The starting design is an antibody Fv, a heavy-chain and a light-chain variable domain, modelled against a largely helical patch of holo-[acyl-carrier-protein] synthase from Candidatus Calescamantes bacterium. All structures and binding effects described here are predictions, not measurements.

Target sequence: MMVKGVGIDIIRISRVEKVYSTHGERFLKRVFSDEEIRYILRSEAKFLERVASTFSAKEAVFKTIGMKRPIIFREIEIIRKPFPSVRIYGHTKDEALRKGIHQIFVSISHDGDLCITIAIAVG

Starting design: VH: QVQLQHSGGGLEQPGGSLRISCAASGFTPSTLGFSWVRQAPGKGLQWVSTILTVGGLLHYADSVRGRFTVSRDTSKNMVYLQMNSLRVEDTALYYCVKRALYSSFWGQGTLVTVSS VL: DIQMTQSPATLSVSPGETVTLSCRASQSDDSVLAWYRHKAGQAPMILVSGATKLQSGAPARFSGSGYGTEFTLTITSLQSEDFAVYYCLQKSPRSMTFGQGTKVEVK

Predicted starting complex, target first:
Amino acid sequence: MMVKGVGIDIIRISRVEKVYSTHGERFLKRVFSDEEIRYILRSEAKFLERVASTFSAKEAVFKTIGMKRPIIFREIEIIRKPFPSVRIYGHTKDEALRKGIHQIFVSISHDGDLCITIAIAVG
Amino acid sequence: QVQLQHSGGGLEQPGGSLRISCAASGFTPSTLGFSWVRQAPGKGLQWVSTILTVGGLLHYADSVRGRFTVSRDTSKNMVYLQMNSLRVEDTALYYCVKRALYSSFWGQGTLVTVSS
Amino acid sequence: DIQMTQSPATLSVSPGETVTLSCRASQSDDSVLAWYRHKAGQAPMILVSGATKLQSGAPARFSGSGYGTEFTLTITSLQSEDFAVYYCLQKSPRSMTFGQGTKVEVK
Repeated sequence: MMVKGVGIDIIRISRVEKVYSTHGERFLKRVFSDEEIRYILRSEAKFLERVASTFSAKEAVFKTIGMKRPIIFREIEIIRKPFPSVRIYGHTKDEALRKGIHQIFVSISHDGDLCITIAIAVG
Repeated sequence: QVQLQHSGGGLEQPGGSLRISCAASGFTPSTLGFSWVRQAPGKGLQWVSTILTVGGLLHYADSVRGRFTVSRDTSKNMVYLQMNSLRVEDTALYYCVKRALYSSFWGQGTLVTVSS
Repeated sequence: DIQMTQSPATLSVSPGETVTLSCRASQSDDSVLAWYRHKAGQAPMILVSGATKLQSGAPARFSGSGYGTEFTLTITSLQSEDFAVYYCLQKSPRSMTFGQGTKVEVK
């Protein structure tokens, strides 16, 4: 396997809080799959952290592919069982395959208000 | 200002059914879901049921599971609790609680009395 | 299951006093600890969330402290509207687990 792209994203959980406070349920439904929502809603205490980490992971994955914005967030799904793995759908998947990407790995970390995701695309 | 209006309470016999409802008005952008909480005469607060706004997840206290059903009508901003196979111990003041990330909004409650 | 134990069950005090209410959880978890005031004939009112964060609309005379399994609510200079029942609870997205309540009554 050969590395085809690397992406990193840093986001403040407090910025995610502002977005959620403004848009609420509409934001969550637009960005996340039902499976991602179930993960996010497992803990009230970790709700914003989980929204931020899942959102940041989608950004990092997008950067590995090198596509033109806007991101179709629902086409990049982050699954936890229990470690994060990536599923890609639709136009995002077509572009990843065109660029020789067959798998994308992610690692997510947070400390205080910061959430950081690295993504590595391989082919 | 007032976010939650209750209706549908009253008197029923054991084994009967009753639906109580809550009209949710006003904008709360960080709403997580709605819970029903009850207080029997002379007793403390007891959680009954939760419906989450996203994902449609439903949760019930053991004492009501299989008898009560929580639901929403998002087009009418209504939350319902269908109470079947009522028992005397279900007698309580039932509160609808709109759950937000940093706060909760409570209605005034509706009384359900179950007696023969 | 988490159990929330409040003490004392009843507290008889005079207006203007400072009181401290206690709450113990049977185990530590990721749930959010909150304090409510419940006056007869009114809906319960949230005072504190996240164990220490005073909520909008809650009077400044209320403060929460604690971590893990032991929590307190302090009321400084107790006012007439503070004679009520106080609940601690652990919140999760699924459920709310209430303590038995502490009744604060006039001496």

Residues are numbered sequentially along each chain, not by an antibody scheme. The heavy-chain loops reach from target Glu17 to Leu48, while the light-chain loops gather around target Leu41 to Lys46. Both chains meet at target Glu44, which forms salt bridges with heavy-chain Arg99 and light-chain Lys91.

Heavy-chain Val54 rests against target Glu25, Lys29 and Ile37. Does V54I weaken the predicted hold on the target? No, the hold is about the same. Isoleucine keeps Glu25 and Ile37 but loses Lys29, and heavy-chain Tyr102 parts from target Glu17. The extra carbon seems to offer no net benefit, so Val54 stays.

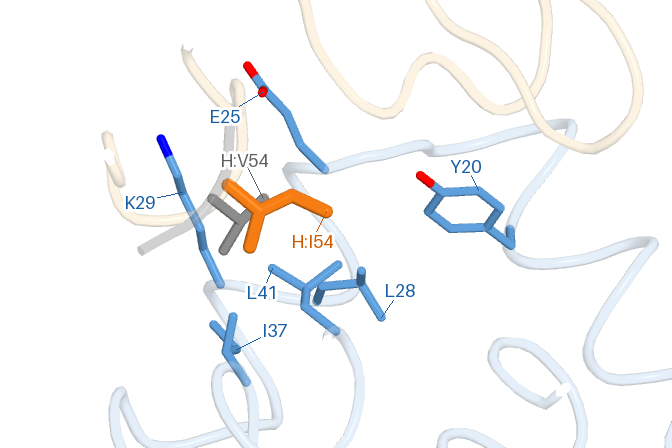
Heavy-chain V54I near target Glu25, Lys29 and Ile37, with the old side chain gray, the new one orange and target residues blue. Each close-up shows one of several predicted models, with close polar atoms joined by dashes; the text counts only contacts that most of the models share.

Light-chain Pro93, in CDR-L3, lies along target Leu41, Arg42, Ser43 and Glu44. For predicted binding, is P93R an upgrade or a downgrade? A downgrade. The mutant cannot be placed reliably on the target, so its contacts are unknown. A long, charged side chain may be ill suited to the surface around Leu41.

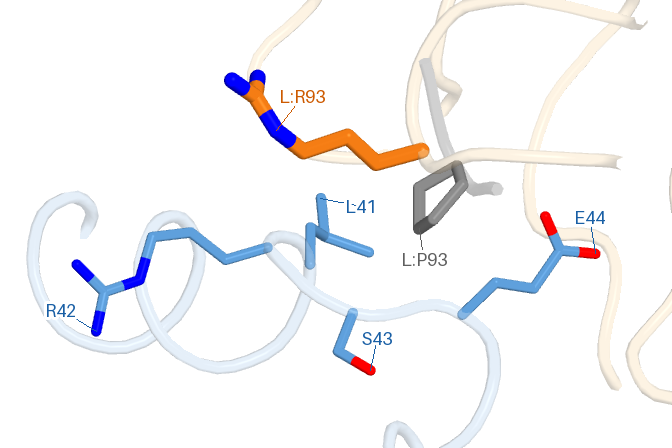
Light-chain P93R beside target Leu41, Arg42, Ser43 and Glu44.

Light-chain Val32, in CDR-L1, touches target Glu44 and Ala45. What is the likely effect of V32Y? Likely a loss in binding. No dependable binding arrangement emerges, possibly because an aromatic ring needs more room than this spot provides.

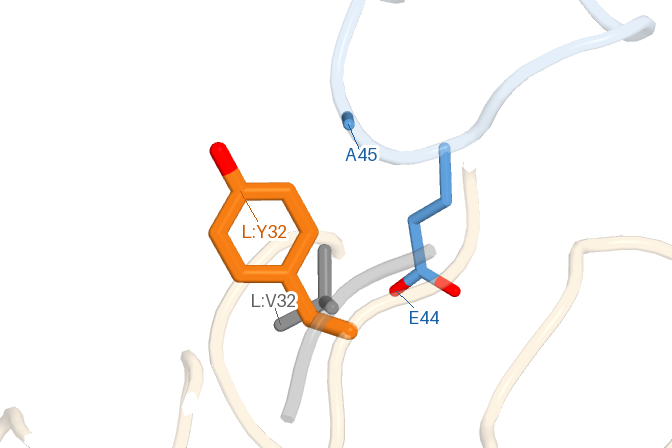
Light-chain V32Y next to target Glu44 and Ala45.

Heavy-chain Leu101, in CDR-H3, nestles against target Phe47 and Leu48. How should L101D rank against the current lead in predicted binding? Below it. The mutant's position on the target is uncertain. Aspartate would put a charge against two oily side chains, probably paying to shed its water with little in return.

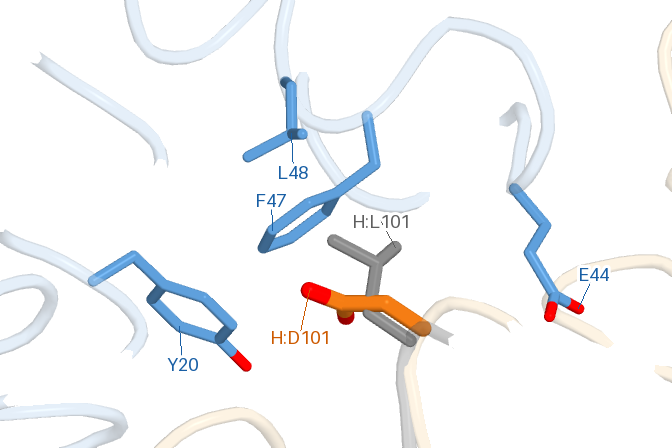
Heavy-chain L101D, laid onto the earlier design's pose, near target Tyr20, Glu44, Phe47 and Leu48.

Light-chain Lys91 lies against target Glu44 and pairs with its charge. After K91N, is the binder expected to attach better than before? No, it attaches less well in the prediction, and no clear pose is found. Asparagine is shorter and neutral, so the missing salt bridge is a plausible cause.

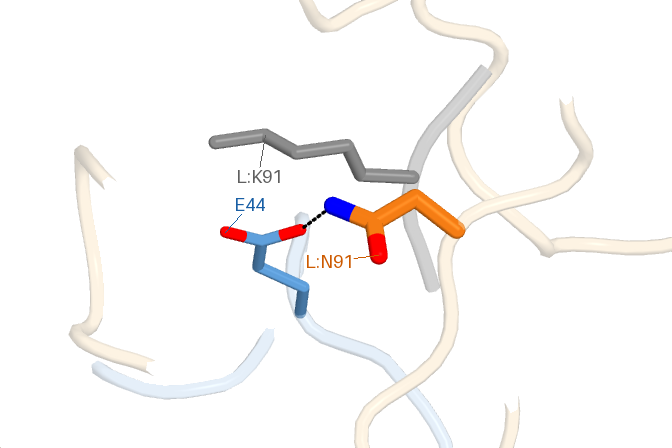
Light-chain K91N and target Glu44.

Heavy-chain Leu32, in CDR-H1, contacts target Glu44 and Phe47. How does L32Y alter the modelled interaction? The interaction is enhanced. Tyrosine gives up the Phe47 contact but hydrogen-bonds to Glu44, and heavy-chain Thr53 gains a hydrogen bond to target Glu25. A hydroxyl probably suits the carboxylate better than leucine's hydrocarbon does. This mutant becomes the current lead.

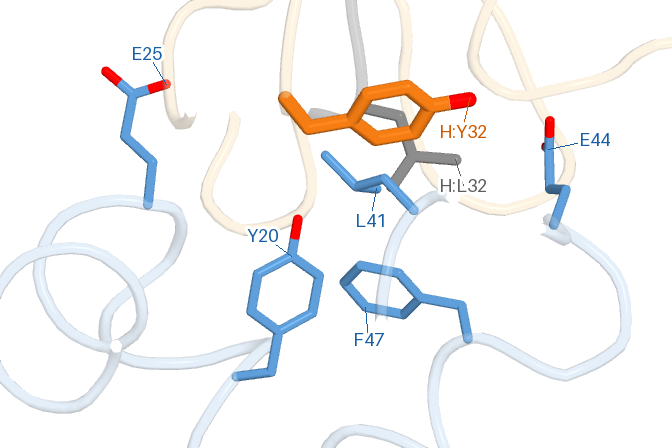
Heavy-chain L32Y among target Tyr20, Glu25, Leu41, Glu44 and Phe47.

Light-chain Val32 is still in place by target Glu44 and Ala45. Does V32F reduce the predicted hold? Yes, the hold is greatly reduced, and the complex has no trustworthy pose. Since both tyrosine and phenylalanine fare poorly here, the trouble seems to be the ring's bulk more than the hydroxyl.

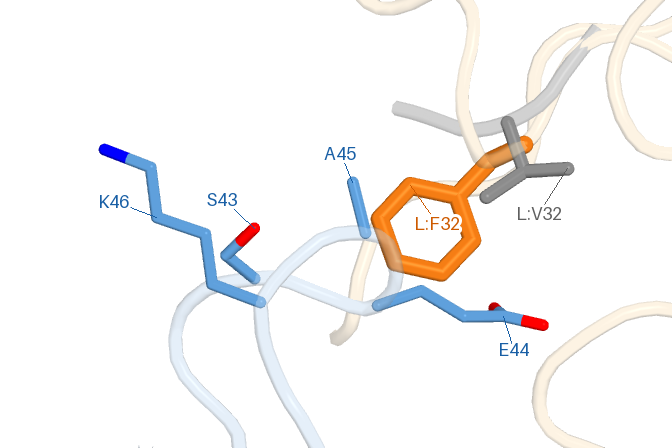
Light-chain V32F, laid onto the earlier design's pose, beside target Ser43, Glu44, Ala45 and Lys46.

Heavy-chain Pro29 touches target Ser21 in the current lead. Is P29K an upgrade or a downgrade for modelled binding? A large downgrade. With no reliable placement, the reason is open, but proline's rigid ring may hold CDR-H1 in a shape that flexible lysine cannot maintain.

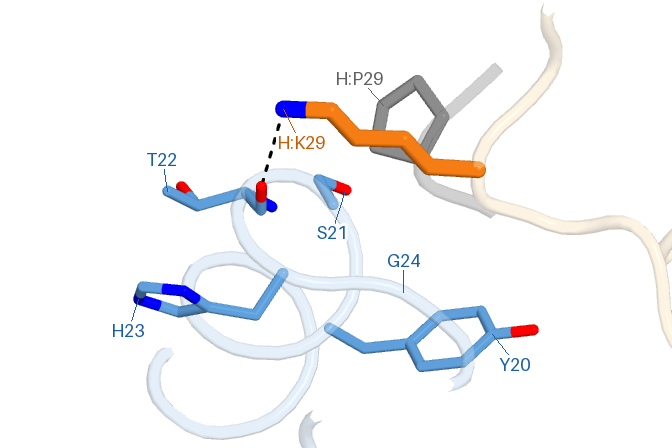
Heavy-chain P29K near target Tyr20, Ser21, Thr22 and Gly24.

Light-chain Pro93 now meets target Leu41, Ser43 and Glu44. What is P93F likely to do? Likely bring a gain in binding. Phenylalanine keeps those neighbours and also reaches target Phe47, which suggests that its ring covers hydrophobic surface that proline leaves open. Elsewhere, heavy-chain Pro29 regains target Thr22, while heavy-chain Val54 and Leu57 lose target Lys29 and Arg38, respectively. The change joins heavy-chain L32Y in the current lead.

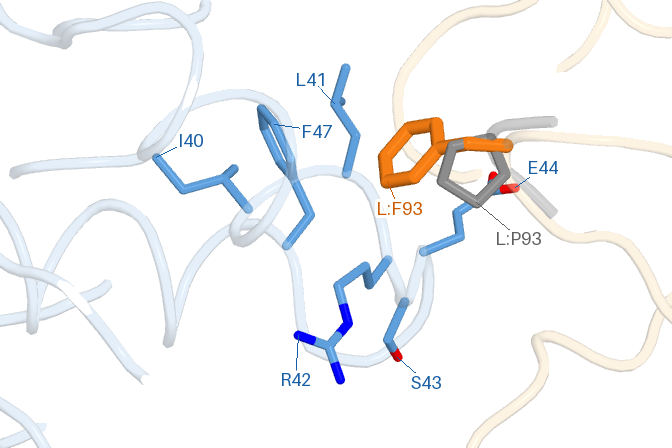
Light-chain P93F with target Leu41, Ser43, Glu44 and Phe47.

Light-chain Phe93 spans target Leu41, Ser43, Glu44 and Phe47. Where should F93V rank against the current lead in predicted binding? Far below it. Valine touches Leu41, Arg42 and Glu44 but loses Ser43 and Phe47. Added contacts from heavy-chain Tyr32 to target Leu41 and heavy-chain Val54 to target Lys29 do not compensate. Being hydrophobic is apparently not enough without the reach.

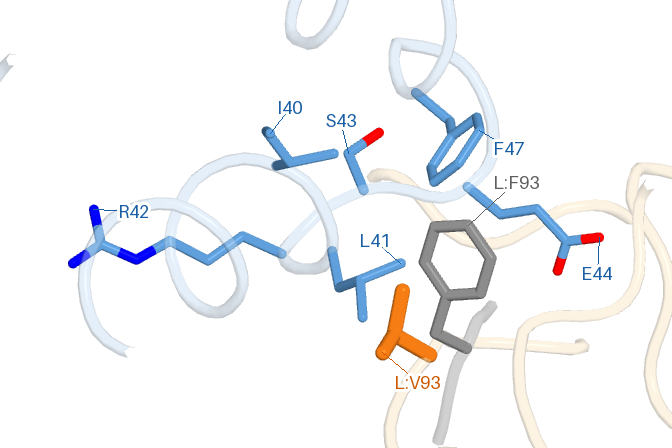
Light-chain F93V with target Leu41, Arg42, Ser43, Glu44 and Phe47.

Heavy-chain Gly55, in CDR-H2, makes no consistent contact with the target. After G55L, is the binder predicted to attach better? Yes, it attaches far better. Leucine settles against target Asp34 and Ile37, probably covering helix surface that glycine leaves bare. Heavy-chain Val54 gains a backbone hydrogen bond to target Glu25 and regains Lys29, and heavy-chain Leu101 reaches target Tyr20. Light-chain Lys91 fits less closely against target Glu44 but keeps its salt bridge. The change is carried into the current lead.

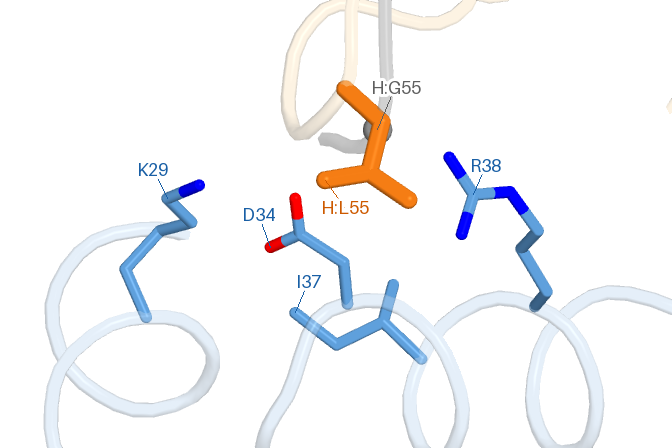
Heavy-chain G55L near target Lys29, Asp34, Ile37 and Arg38.

Light-chain Phe93 still lies against target Leu41, Ser43, Glu44 and Phe47. How does F93N alter the computed interaction? The interaction is diminished. Asparagine hydrogen-bonds to the Leu41 backbone and touches Leu41 and Arg42, but loses the other neighbours. Light-chain Lys91 closes in on target Glu44 again, while heavy-chain Tyr102 loses its hydrogen bond to target Glu17. The new polar bond seems a poor trade for the ring's coverage.

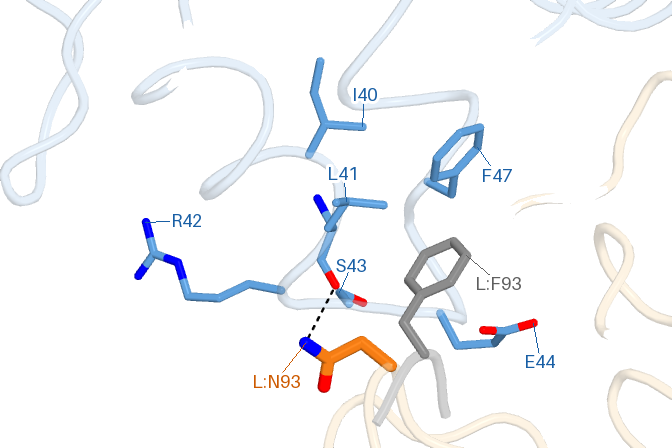
Light-chain F93N with target Leu41, Arg42, Ser43, Glu44 and Phe47.

Heavy-chain Thr31 only grazes target Tyr20 in the current lead. Does T31V loosen the predicted hold? No, the hold is essentially unaffected. The similarly sized valine is just as marginal, suggesting that threonine's hydroxyl adds little. Light-chain Asp30 gains a backbone hydrogen bond to target Ser43 without evident benefit, and Thr31 stays.

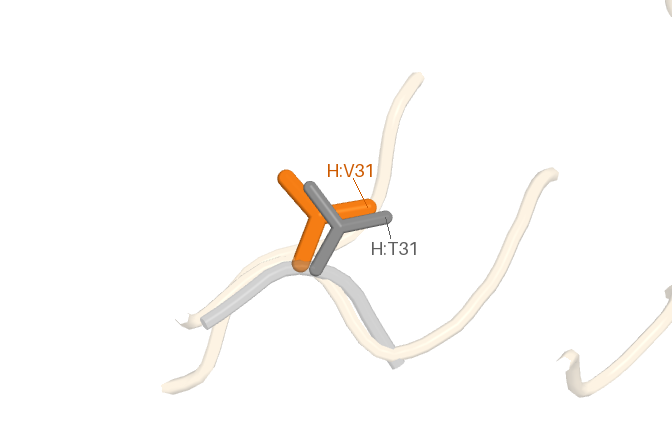
Heavy-chain T31V, with no target residue close enough to be drawn.

Heavy-chain Ser30 leans on target Tyr20 and makes a backbone hydrogen bond to it. Is S30N an upgrade or a downgrade in predicted binding? Neither; it is a sideways move. Asparagine keeps the contact without the hydrogen bond, so that bond may contribute little. Ser30 is retained.

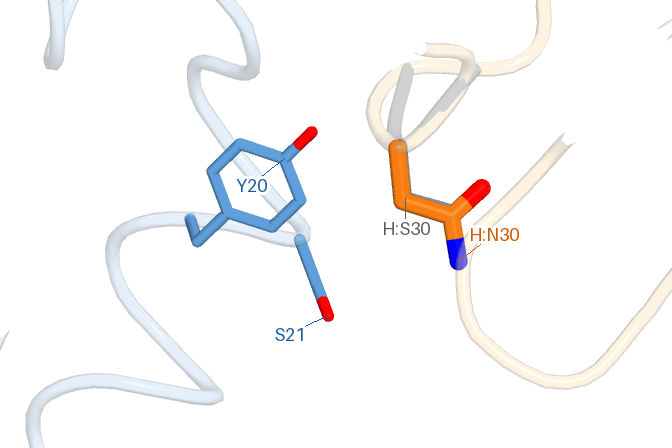
Heavy-chain S30N beside target Tyr20 and Ser21.

Light-chain Arg94 has no lasting contact with the target. What is the likely effect of R94E on binding? Likely no real change. Glutamate stays clear of the target too, which probably explains why reversing the charge matters so little. The change is not kept.

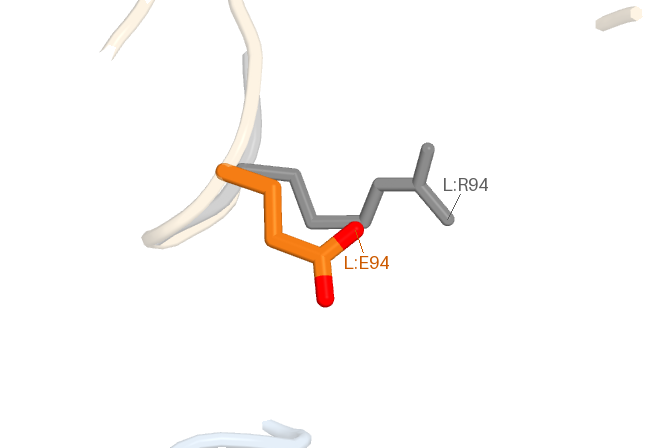
Light-chain R94E, with no target residue near enough to be drawn.

The best design overall carries heavy-chain L32Y and G55L with light-chain P93F. It is predicted to bind far better than the starting design, and its interface is modelled with confidence.

Final design: VH: QVQLQHSGGGLEQPGGSLRISCAASGFTPSTYGFSWVRQAPGKGLQWVSTILTVLGLLHYADSVRGRFTVSRDTSKNMVYLQMNSLRVEDTALYYCVKRALYSSFWGQGTLVTVSS VL: DIQMTQSPATLSVSPGETVTLSCRASQSDDSVLAWYRHKAGQAPMILVSGATKLQSGAPARFSGSGYGTEFTLTITSLQSEDFAVYYCLQKSFRSMTFGQGTKVEVK

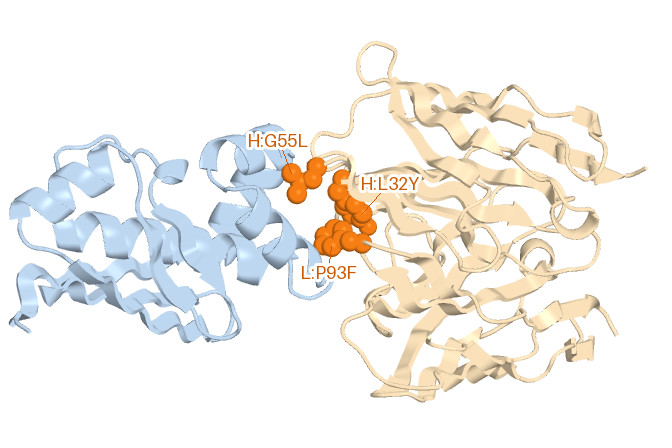
The whole final complex, with the target pale blue, the binder pale orange and the side chains that differ from the start as orange spheres.

Against this target, the predictions favor hydrophobic side chains sized to their sites: leucine at heavy-chain 55 against target Asp34 and Ile37, leucine at heavy-chain 101 against target Tyr20, Phe47 and Leu48, and phenylalanine at light-chain 93 reaching from target Leu41 to Phe47. They also favor polar partners around target Glu44, with a hydrogen bond from heavy-chain Tyr32 and salt bridges from light-chain Lys91 and heavy-chain Arg99, though Arg99 itself is untested.

They favor keeping heavy-chain Pro29 and the compact light-chain Val32, while heavy-chain 30, 31 and 54 and light-chain 94 tolerate the changes tried without gaining from them. The choices they disfavor are aromatic rings at light-chain 32, lysine at heavy-chain 29, a negative charge at heavy-chain 101, loss of the positive charge at light-chain 91, and small or polar side chains at light-chain 93.